# Side-chain replacements in a two-helix minibinder against a MazG-type NTP pyrophosphohydrolase

## The target surface and the parent sequence

The surface covered by the binder is mostly helical, with one short loop at its edge. Leucine and isoleucine side chains form a nonpolar patch at one end, and an exposed tryptophan dominates the other. Between and around them lie small residues and several charged ones. The target is the NTP pyrophosphohydrolase MazG putative catalytic core domain-containing protein from Oscillatoriales, and the sequence modelled may be one domain of it. Structures and binding effects alike are computed estimates that would need experimental confirmation.

Target sequence: MNLAEYQQQAEKTYQPPSNLENSLAYITWVLGVSAKAGELSWRVTQLINESDGEMDYQTTLQIMDVMGFILWNMSQLASELKINLSDIAVSNLQKVAQLDNP

Starting binder, the first parent sequence: SKKEKNKKKAKKLADKVDAKIADYKDKQKEGLEKLAALQKKLKAAKPGSPEAKDLEKQIKKQVDKILATNDKKASEVNDAIAEYADFMQSIKS

Modelled complex:
């Protein structure tokens, strides 16, 4: 699955917890990213401090799930702003390629 | 024992992180529900009326409140995580 196909499928899975108008719906996605970033930080902190420094498969699955929700919220925000997720990725890689030793 | 006290404190700090994350999500939900209610009222109001204009001001204030609350709650989660991580490092020896 490429990013354009993912974005199309993600648009079909939207189930808003509130009936926000399109002009303000983007705030839902931004809040989702923020909440999931906190969860990601917590799961990685637990992994480092509780797994004796070794990554286990179940913890990796939990981190992957949180990363998936971050991606989903970012994709929904991109769709709300009428931005292609693939264009975001290309633009970011061009910017990263211009950085000194990333 | 010192080992048992450390284990108890680690659990207490971890529980605090989980509670801060839950509170953060609850506050986001509360803010979004209030915003949705205001939008519903605005949709029912006559466009350009004094009622619609007042509701537009309330919506702007609610958005500002949501963003400010988000920043505060995100900081509280990060502080709790840091407290846990600092404690866990302090007992590694």
């Amino acid at each position: 699955m490429n990013l354009a196909e993912y974005q199309q499928q993600a648009e079909k899975t939207y189930q808003p917890p509130s009936n926000l108008e399109n002009s303000l719906a983007y705030i839902t996605w931004v809040l989702g990213v923020s909440a999931k970033a906190g969860e990601l930080s917590w799961r990685v902190t637990q992994l480092i401090n509780e797994s004796d420094g070794e990554m286990d498969y179940q913890t990796t699955l939990q981190i992957m799930d949180v990363m998936g929700f971050i991606l989903w919220n970012m994709s929904q925000l991109a769709s709300e702003l009428k931005i292609n997720l693939s264009d975001i990725a290309v633009s970011n890689l061009q910017k990263v390629a211009q950085l000194d030793n990333p | 024992s010192k080992k048992e006290k450390n284990k108890k404190k680690a659990k207490k700090l971890a529980d605090k992180v989980d509670a801060k994350i839950a509170d953060y999500k609850d506050k986001q939900k509360e803010g979004l529900e209030k915003l949705a209610a205001l939008q519903k009222k605005l949709k029912a109001a006559k466009p350009g009326s004094p009622e619609a204009k007042d509701l537009e001001k309330q919506i702007k204030k609610q958005v500002d409140k949501i963003l400010a609350t988000n920043d505060k709650k995100a900081s509280e989660v990060n502080d709790a995580i840091a407290e846990y991580a600092d404690f866990m490092q302090s007992i590694k020896s």

On the target, the nonpolar patch comprises Leu20, Leu24, Ile27 and Leu31, and the tryptophan is Trp42. Ser34 and Ala35 lie between them, with Lys36, Glu39 and Arg43 supplying charge and Thr45 and Asn49 extending the site.

The 93-residue binder faced this surface with two helices. In helix 1, Ala14, Val17, Asp18 and Ile21 met target Trp42, Tyr24 and Lys25 lay over the middle, and Gln28, Leu32, Leu35 and Gln39 ran along the nonpolar patch. In helix 2, Val63, Ile66 and Asn70 met the patch, while Ile81, Tyr84 and Met88 covered the stretch from Trp42 to Asn49. Each mutant below was compared with the parent sequence current at that point, and a mutant became the new parent only if it was predicted to bind better.

## Y24S, Q28Y and I66F

For the Y24S, Q28Y and I66F mutant, predicted binding to the target was lower, and the parent sequence was kept. Tyr24 had packed against target Ser34 and Ala35. Gln28 had hydrogen-bonded to the backbone of target Leu31, and Ile66 had covered target Ile27 and Leu31. None of the three new side chains was placed reliably by the model, so the contacts do not show which replacement was responsible.

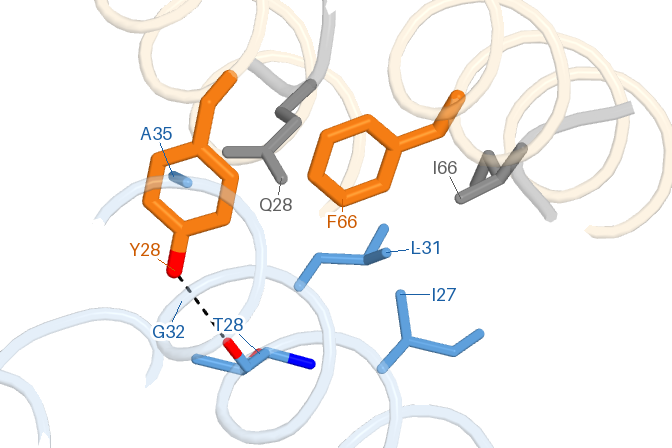
Close-up of Q28Y and I66F, old side chains gray and new ones orange, with target residues Ile27, Thr28, Leu31, Gly32 and Ala35 in blue. Only one of the repeated predictions is pictured each time, with dashes for its possible hydrogen bonds; the text goes by what most predictions agree on, which may be fewer bonds.

## A36I and A85Y

The paired replacements A36I and A85Y were predicted to disfavor complex formation, and the parent sequence stood. Ala36, in helix 1, had made only light contact with target Ser18, Asn19 and Leu20. Ala85, in helix 2, had lightly touched target Thr45 and Asn49. Both new side chains are much bulkier, and neither was positioned with confidence. Crowding is a possible reason, but the model did not resolve it.

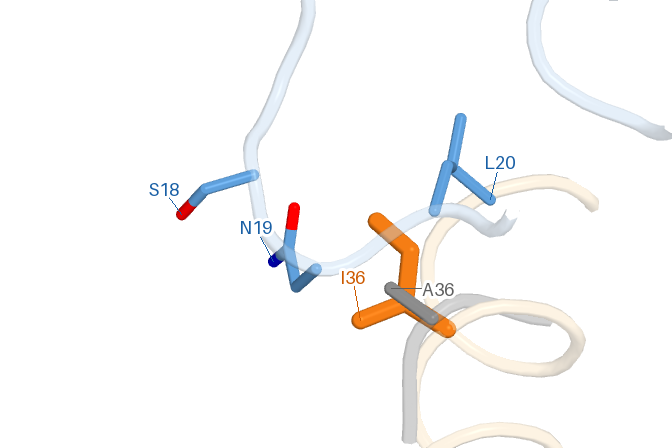
Close-up of A36I beside target residues Ser18, Asn19 and Leu20.

## Y24M and L32I

Predicted affinity of the binder for the target following Y24M and L32I, with the parent sequence as reference, increased, and this mutant became the new parent. Met24 kept the contacts of Tyr24 with target Ser34 and Ala35. Ile32 still met target Leu31 and added Leu20 and Ile27. Nearby, Lys25 shifted its packing from target Glu39 to Ala35, and Gln39 lost its contact with Leu20. Both new side chains are nonpolar and kept nonpolar contacts, but the pair does not reveal which one helped.

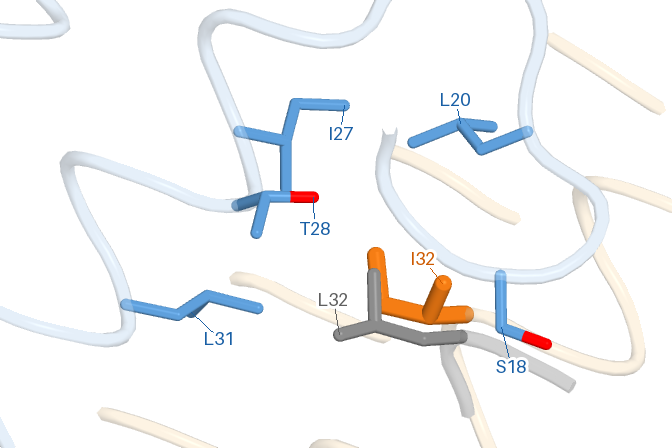
Close-up of L32I among target residues Ser18, Leu20, Ile27, Thr28 and Leu31.

## Y84H

For the Y84H mutant, predicted binding to the target was lower, and the parent sequence was unchanged. Tyr84, in helix 2, had packed against target Trp42 and Thr45 and hydrogen-bonded to Glu50. His84 retained only the contact with Trp42. The smaller ring probably covered less of the target, and the lost hydrogen bond may have added to the cost.

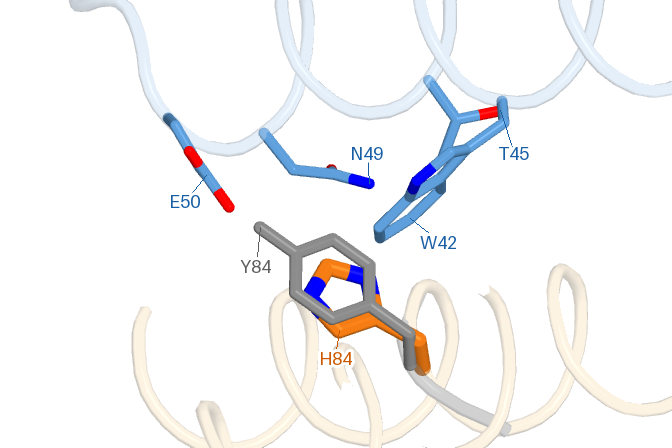
Close-up of Y84H with target residues Trp42, Thr45, Asn49 and Glu50.

## Q28I, A36Y and Y84K

The triple replacement Q28I, A36Y and Y84K was predicted to disfavor complex formation strongly, and it was not carried forward. None of the new side chains had a dependable position. Isoleucine cannot make the side-chain hydrogen bond that Gln28 made to the backbone of target Leu31, and lysine lacks the aromatic ring that Tyr84 set against target Trp42. Either loss may have contributed, as may the large side chain at position 36, but the three effects cannot be separated.

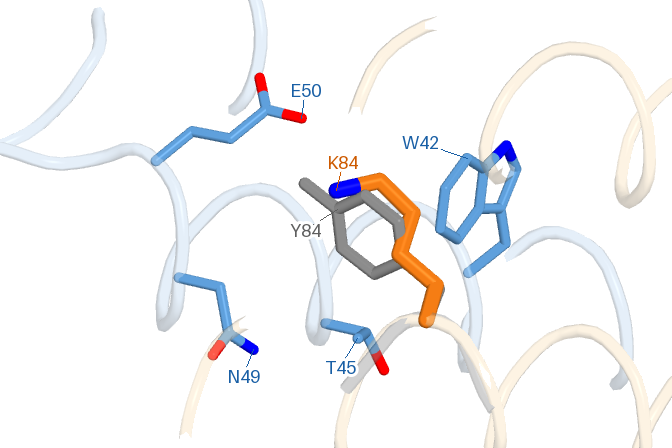
Close-up of Y84K, laid onto the pose of the earlier design, with target residues Trp42, Thr45, Asn49 and Glu50.

## V17A and A85L

Predicted affinity of the binder for the target following V17A and A85L, with the parent sequence as reference, decreased, so the parent sequence was retained. Ala17, in helix 1, still touched target Trp42, as Val17 had. Leu85 turned the light contact of Ala85 into firmer packing on target Thr45. The smaller Ala17 probably offered Trp42 less nonpolar surface, though the part played by Leu85 remains unknown.

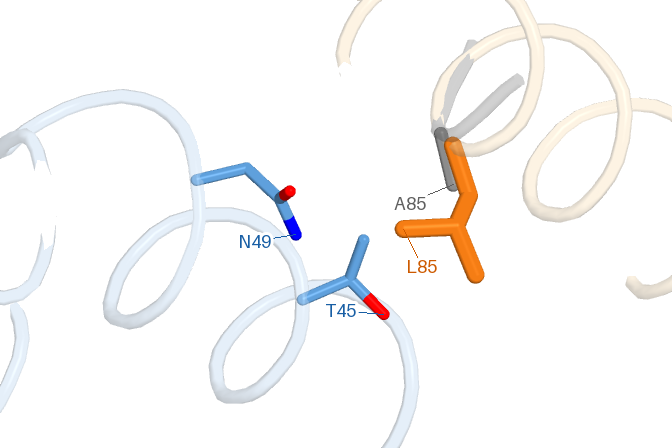
Close-up of A85L beside target residues Thr45 and Asn49.

## I32D

For the I32D mutant, predicted binding to the target was much lower, and the parent sequence was kept. Ile32 had been in contact with target Leu20, Ile27 and Leu31, all nonpolar. Asp32 had no reliably modelled position. This was a single replacement, so the predicted loss belongs to it, and the likely reason is the poor match between a negative charge and a nonpolar patch.

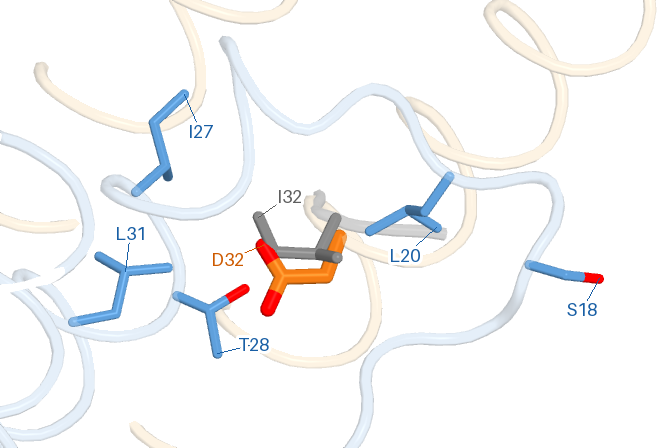
Close-up of I32D among target residues Ser18, Leu20, Ile27, Thr28 and Leu31.

## K25E and Q39R

The charge-altering pair K25E and Q39R was predicted to disfavor complex formation, and the parent sequence stood. Lys25 had formed a salt bridge with target Glu39 while lying near the like-charged Lys36. Glu25 reversed this, pairing with Lys36 and lying near Glu39. Arg39 kept packing on target Leu24 but lost the contact with Glu21 and the hydrogen bond to its backbone. Elsewhere, Lys40 gained packing on target Asn19 and Lys92 a salt bridge with target Asp52. These gains evidently did not compensate, and the lost hydrogen bond is one plausible reason.

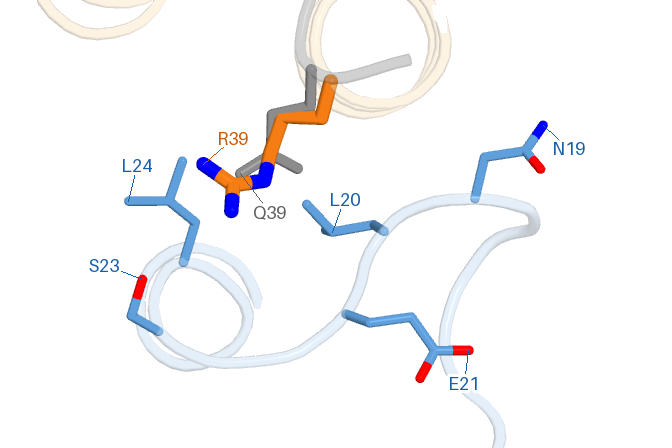
Close-up of Q39R with target residues Asn19, Leu20, Glu21, Ser23 and Leu24.

## A14Y

Predicted affinity of the binder for the target following A14Y, with the parent sequence as reference, decreased, and the replacement was dropped. Ala14, near the start of helix 1, had touched target Trp42. Tyr14 kept that contact and added both packing and a hydrogen bond with target Gln46. The contacts therefore do not explain the predicted loss.

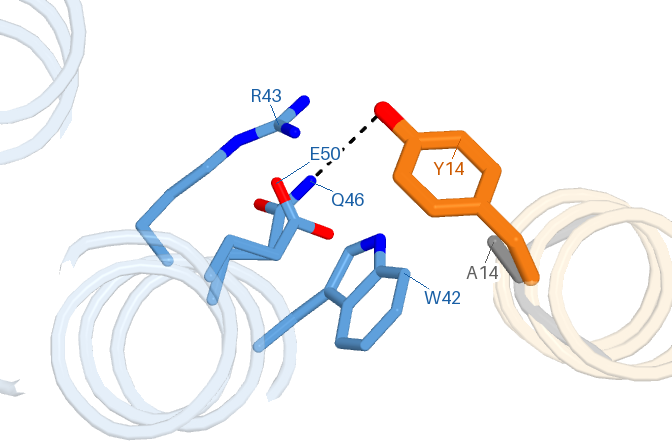
Close-up of A14Y near target residues Trp42, Arg43, Gln46 and Glu50.

## K25F and Q39L

For the K25F and Q39L mutant, predicted binding to the target was lower, and the parent sequence remained in place. Phe25 packed against target Ala35 and Lys36 but could not replace the salt bridge of Lys25 with Glu39. Leu39 packed against target Leu20 and gave up the hydrogen bond of Gln39 to the backbone of Glu21. Ile21 also lost its contact with target Glu39, and Ile32 its contact with Leu20. Exchanging polar partners for nonpolar surface was probably unfavorable overall, though the two positions were not tested apart.

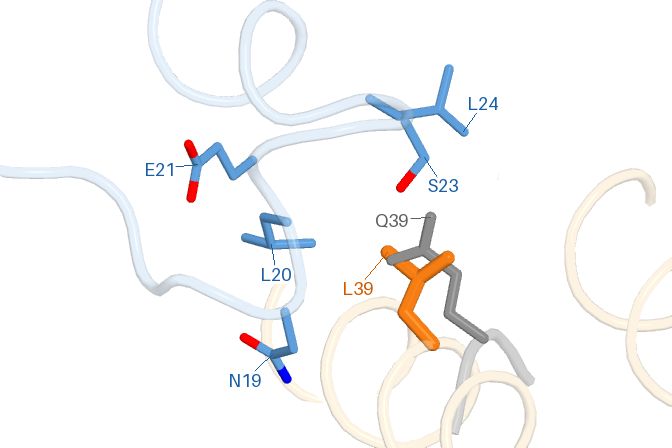
Close-up of Q39L with target residues Asn19, Leu20, Glu21, Ser23 and Leu24.

## L35F

The replacement L35F was predicted to disfavor complex formation, and the parent sequence was kept. Leu35, in helix 1, had packed against target Leu20 and Leu24. Phe35 kept only Leu24, and neighboring Gln39 lost its hydrogen bond to the backbone of target Glu21. The larger aromatic ring probably fitted this part of the patch less well than leucine.

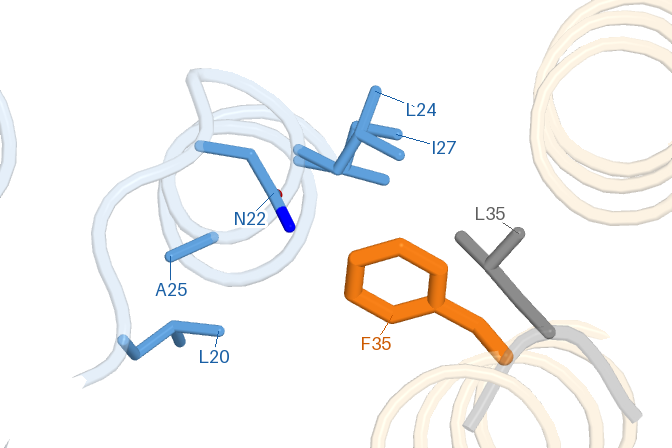
Close-up of L35F among target residues Leu20, Asn22, Leu24, Ala25 and Ile27.

## I32L

Predicted affinity of the binder for the target following I32L, with the parent sequence as reference, was maintained, and the parent sequence was left as it was. Leu32 packed against target Leu31 but no longer met Leu20 or Ile27. Both side chains are nonpolar and equal in size, which probably explains the small effect. The result also suggests that L32I was not the main source of the earlier gain made together with Y24M.

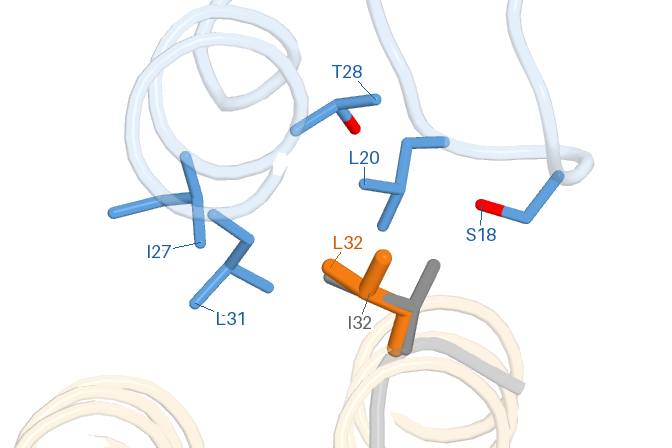
Close-up of I32L among target residues Ser18, Leu20, Ile27, Thr28 and Leu31.

## A36G and V63I

For the A36G and V63I mutant, predicted binding to the target was steady, and the parent sequence was retained. Gly36 kept a slight contact with target Leu20 and lost the one with Ser18. Ile63, in helix 2, packed against target Ile27 just as Val63 had, and Lys25 regained packing on target Glu39. Both replacements were small changes in size at sites whose contacts hardly altered, which is consistent with the outcome.

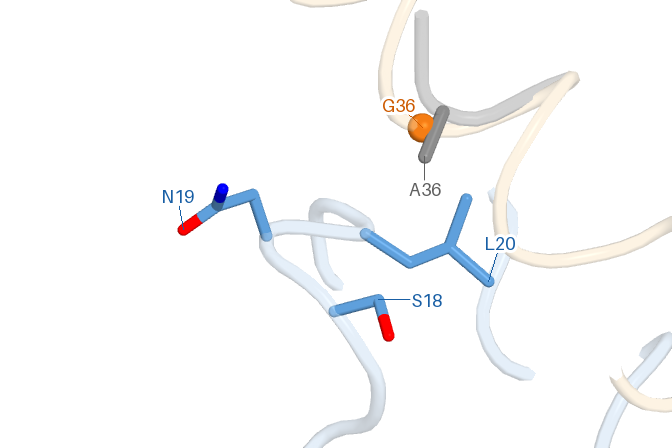
Close-up of A36G beside target residues Ser18, Asn19 and Leu20.

## I32R and I81M

The paired replacements I32R and I81M were predicted to disfavor complex formation, and neither was carried forward. Arg32 packed against target Leu20, Thr28 and Leu31 but lost Ile27. Met81, in helix 2, kept target Ser41 and Trp42 and lost Thr45. A positive charge beside the nonpolar patch is a likely liability, although the share due to Met81 is unresolved.

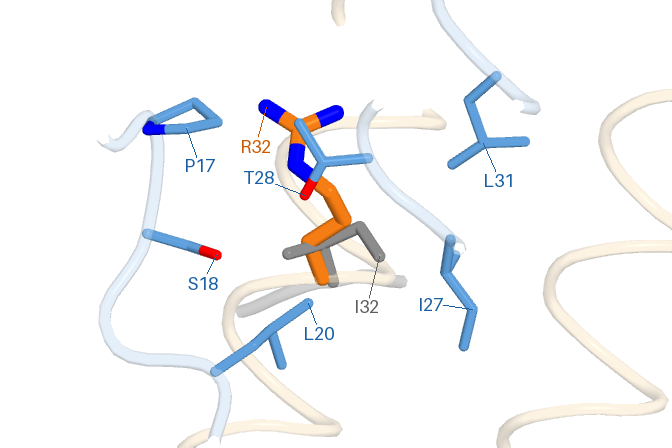
Close-up of I32R among target residues Pro17, Ser18, Leu20, Ile27, Thr28 and Leu31.

## I81R

Predicted affinity of the binder for the target following I81R, with the parent sequence as reference, increased, and this mutant became the new parent. Arg81 packed against target Ser41, Trp42 and Thr45, the same residues that Ile81 had met. The replacement was made alone, so the predicted gain belongs to it, but the unchanged contacts do not explain it.

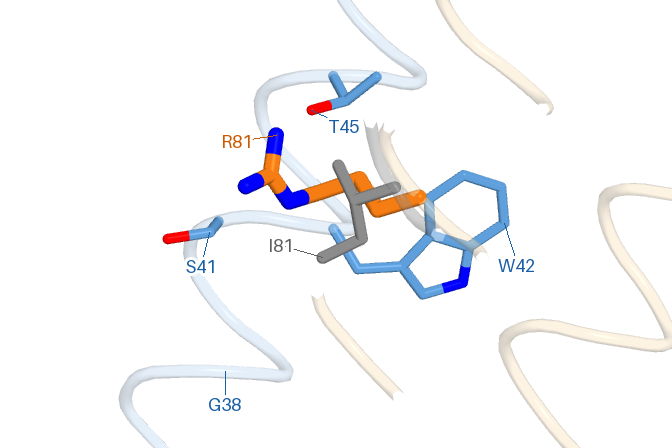
Close-up of I81R with target residues Gly38, Ser41, Trp42 and Thr45.

## K25R and Q89K

For the K25R and Q89K mutant, predicted binding to the target was steady, and the parent sequence was kept. Arg25 held the packing on target Ala35 without the salt bridge to Glu39. In helix 2, Gln89 had hydrogen-bonded to target Asn49, whereas Lys89 only grazed it. Both replacements preserved a long, polar side chain, which may be why the losses appeared to cost little.

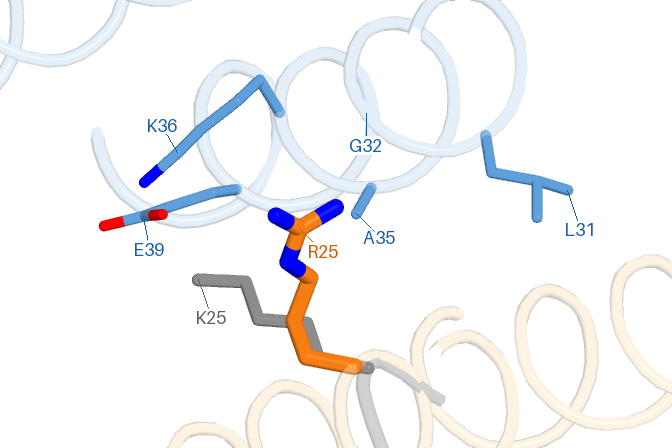
Close-up of K25R with target residues Leu31, Gly32, Ala35, Lys36 and Glu39.

## D18E, I21L and M24Q

The triple replacement D18E, I21L and M24Q was predicted to favor complex formation, and it became the new parent sequence. Glu18 preserved the hydrogen bond of Asp18 to target Trp42 and its salt bridge with Arg43. Leu21 kept the packing of Ile21 on target Glu39 and Trp42. Gln24 stayed on target Ala35 but left Ser34, and Lys25 lost both its packing on Ala35 and its salt bridge with Glu39. The contacts do not account for the predicted gain, nor can it be assigned to one replacement.

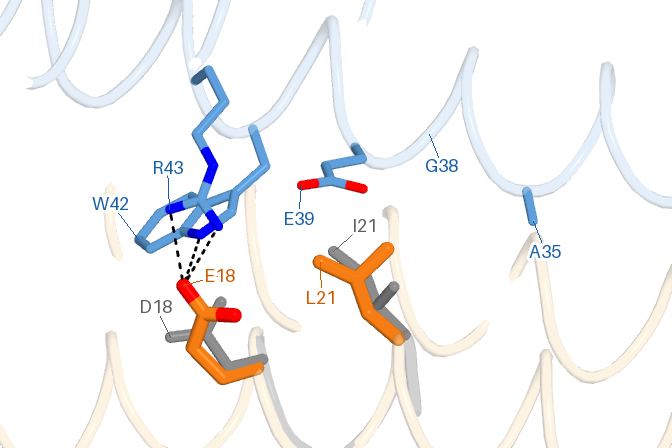
Close-up of I21L and D18E with target residues Ala35, Gly38, Glu39, Trp42 and Arg43.

## V17P, Q24M and Y84W

Predicted affinity of the binder for the target following V17P, Q24M and Y84W, with the parent sequence as reference, decreased, and the parent sequence was retained. Pro17 still touched target Trp42, and Met24 regained target Ser34. Trp84 kept Trp42 and Thr45 and added Gln46 and Asn49. Lys25 recovered its contacts with target Ala35 and Glu39, and Arg81 gained a hydrogen bond to Ser41. More contacts thus accompanied weaker predicted binding. Proline generally disrupts helices, so V17P is a possible cause, but it was not isolated.

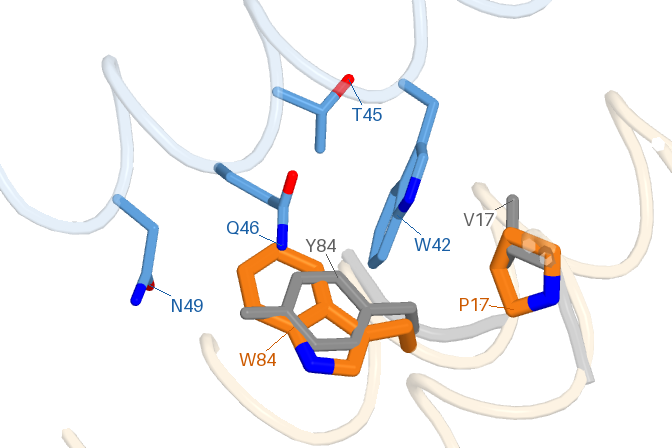
Close-up of Y84W and V17P with target residues Trp42, Thr45, Gln46 and Asn49.

## The best design

The best design overall was the mutant that introduced D18E, I21L and M24Q. Relative to the starting binder it carried D18E, I21L, Y24Q, L32I and I81R, and its predicted affinity was much higher. Its interface was modelled with confidence.

Best design: SKKEKNKKKAKKLADKVEAKLADQKDKQKEGIEKLAALQKKLKAAKPGSPEAKDLEKQIKKQVDKILATNDKKASEVNDARAEYADFMQSIKS

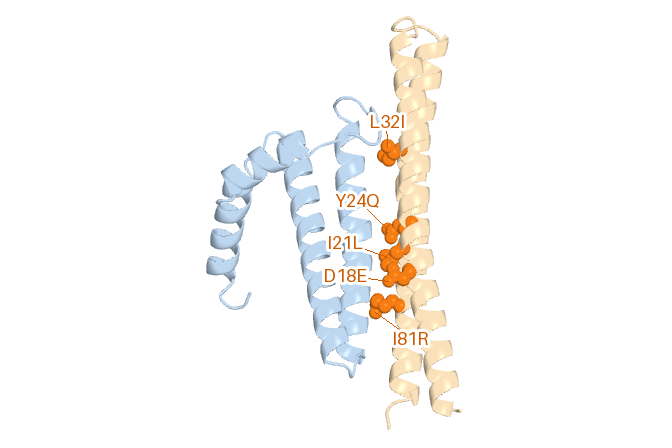
The whole final complex, target pale blue and binder pale orange, with the side chains that differ from the starting binder shown as orange spheres.

## What this target wants from a binder

The predictions favored a nonpolar side chain at position 32, facing target Leu20, Ile27 and Leu31. Isoleucine and leucine were nearly interchangeable there, aspartate alone was strongly unfavorable, and arginine appeared only in a losing pair. Leucine was preferred to phenylalanine at position 35. Alongside this patch, the glutamines at 28 and 39 hydrogen-bonded to the target backbone, and every mutant that replaced either was predicted to bind less well, always with other replacements present.

Around target Trp42, the predictions favored alanine over tyrosine at position 14 and tyrosine over histidine at position 84. Lysine and tryptophan at 84 occurred only in losing combinations, as did alanine and proline at 17. An acidic residue at 18 suited target Trp42 and Arg43, and leucine served at 21. Arginine at 81 was the clearest single improvement, though its contacts gave no reason.

Position 24 was less easily read: methionine and glutamine each arrived in a winning combination, and methionine later in a losing one. At 25, arginine was tolerated alongside Q89K, while glutamate and phenylalanine appeared only in losing pairs. Large side chains at 36 and 85 also occurred only in losing combinations, so small residues seem the safer choice there.

Overall, the predictions favored nonpolar side chains of moderate size over the leucine-rich patch, glutamines that reach the target backbone beside it, and an acid, a tyrosine and an arginine around Trp42. They advised against charge at position 32 and against added bulk at 14 and 35. They also showed that extra contacts alone did not ensure stronger predicted binding.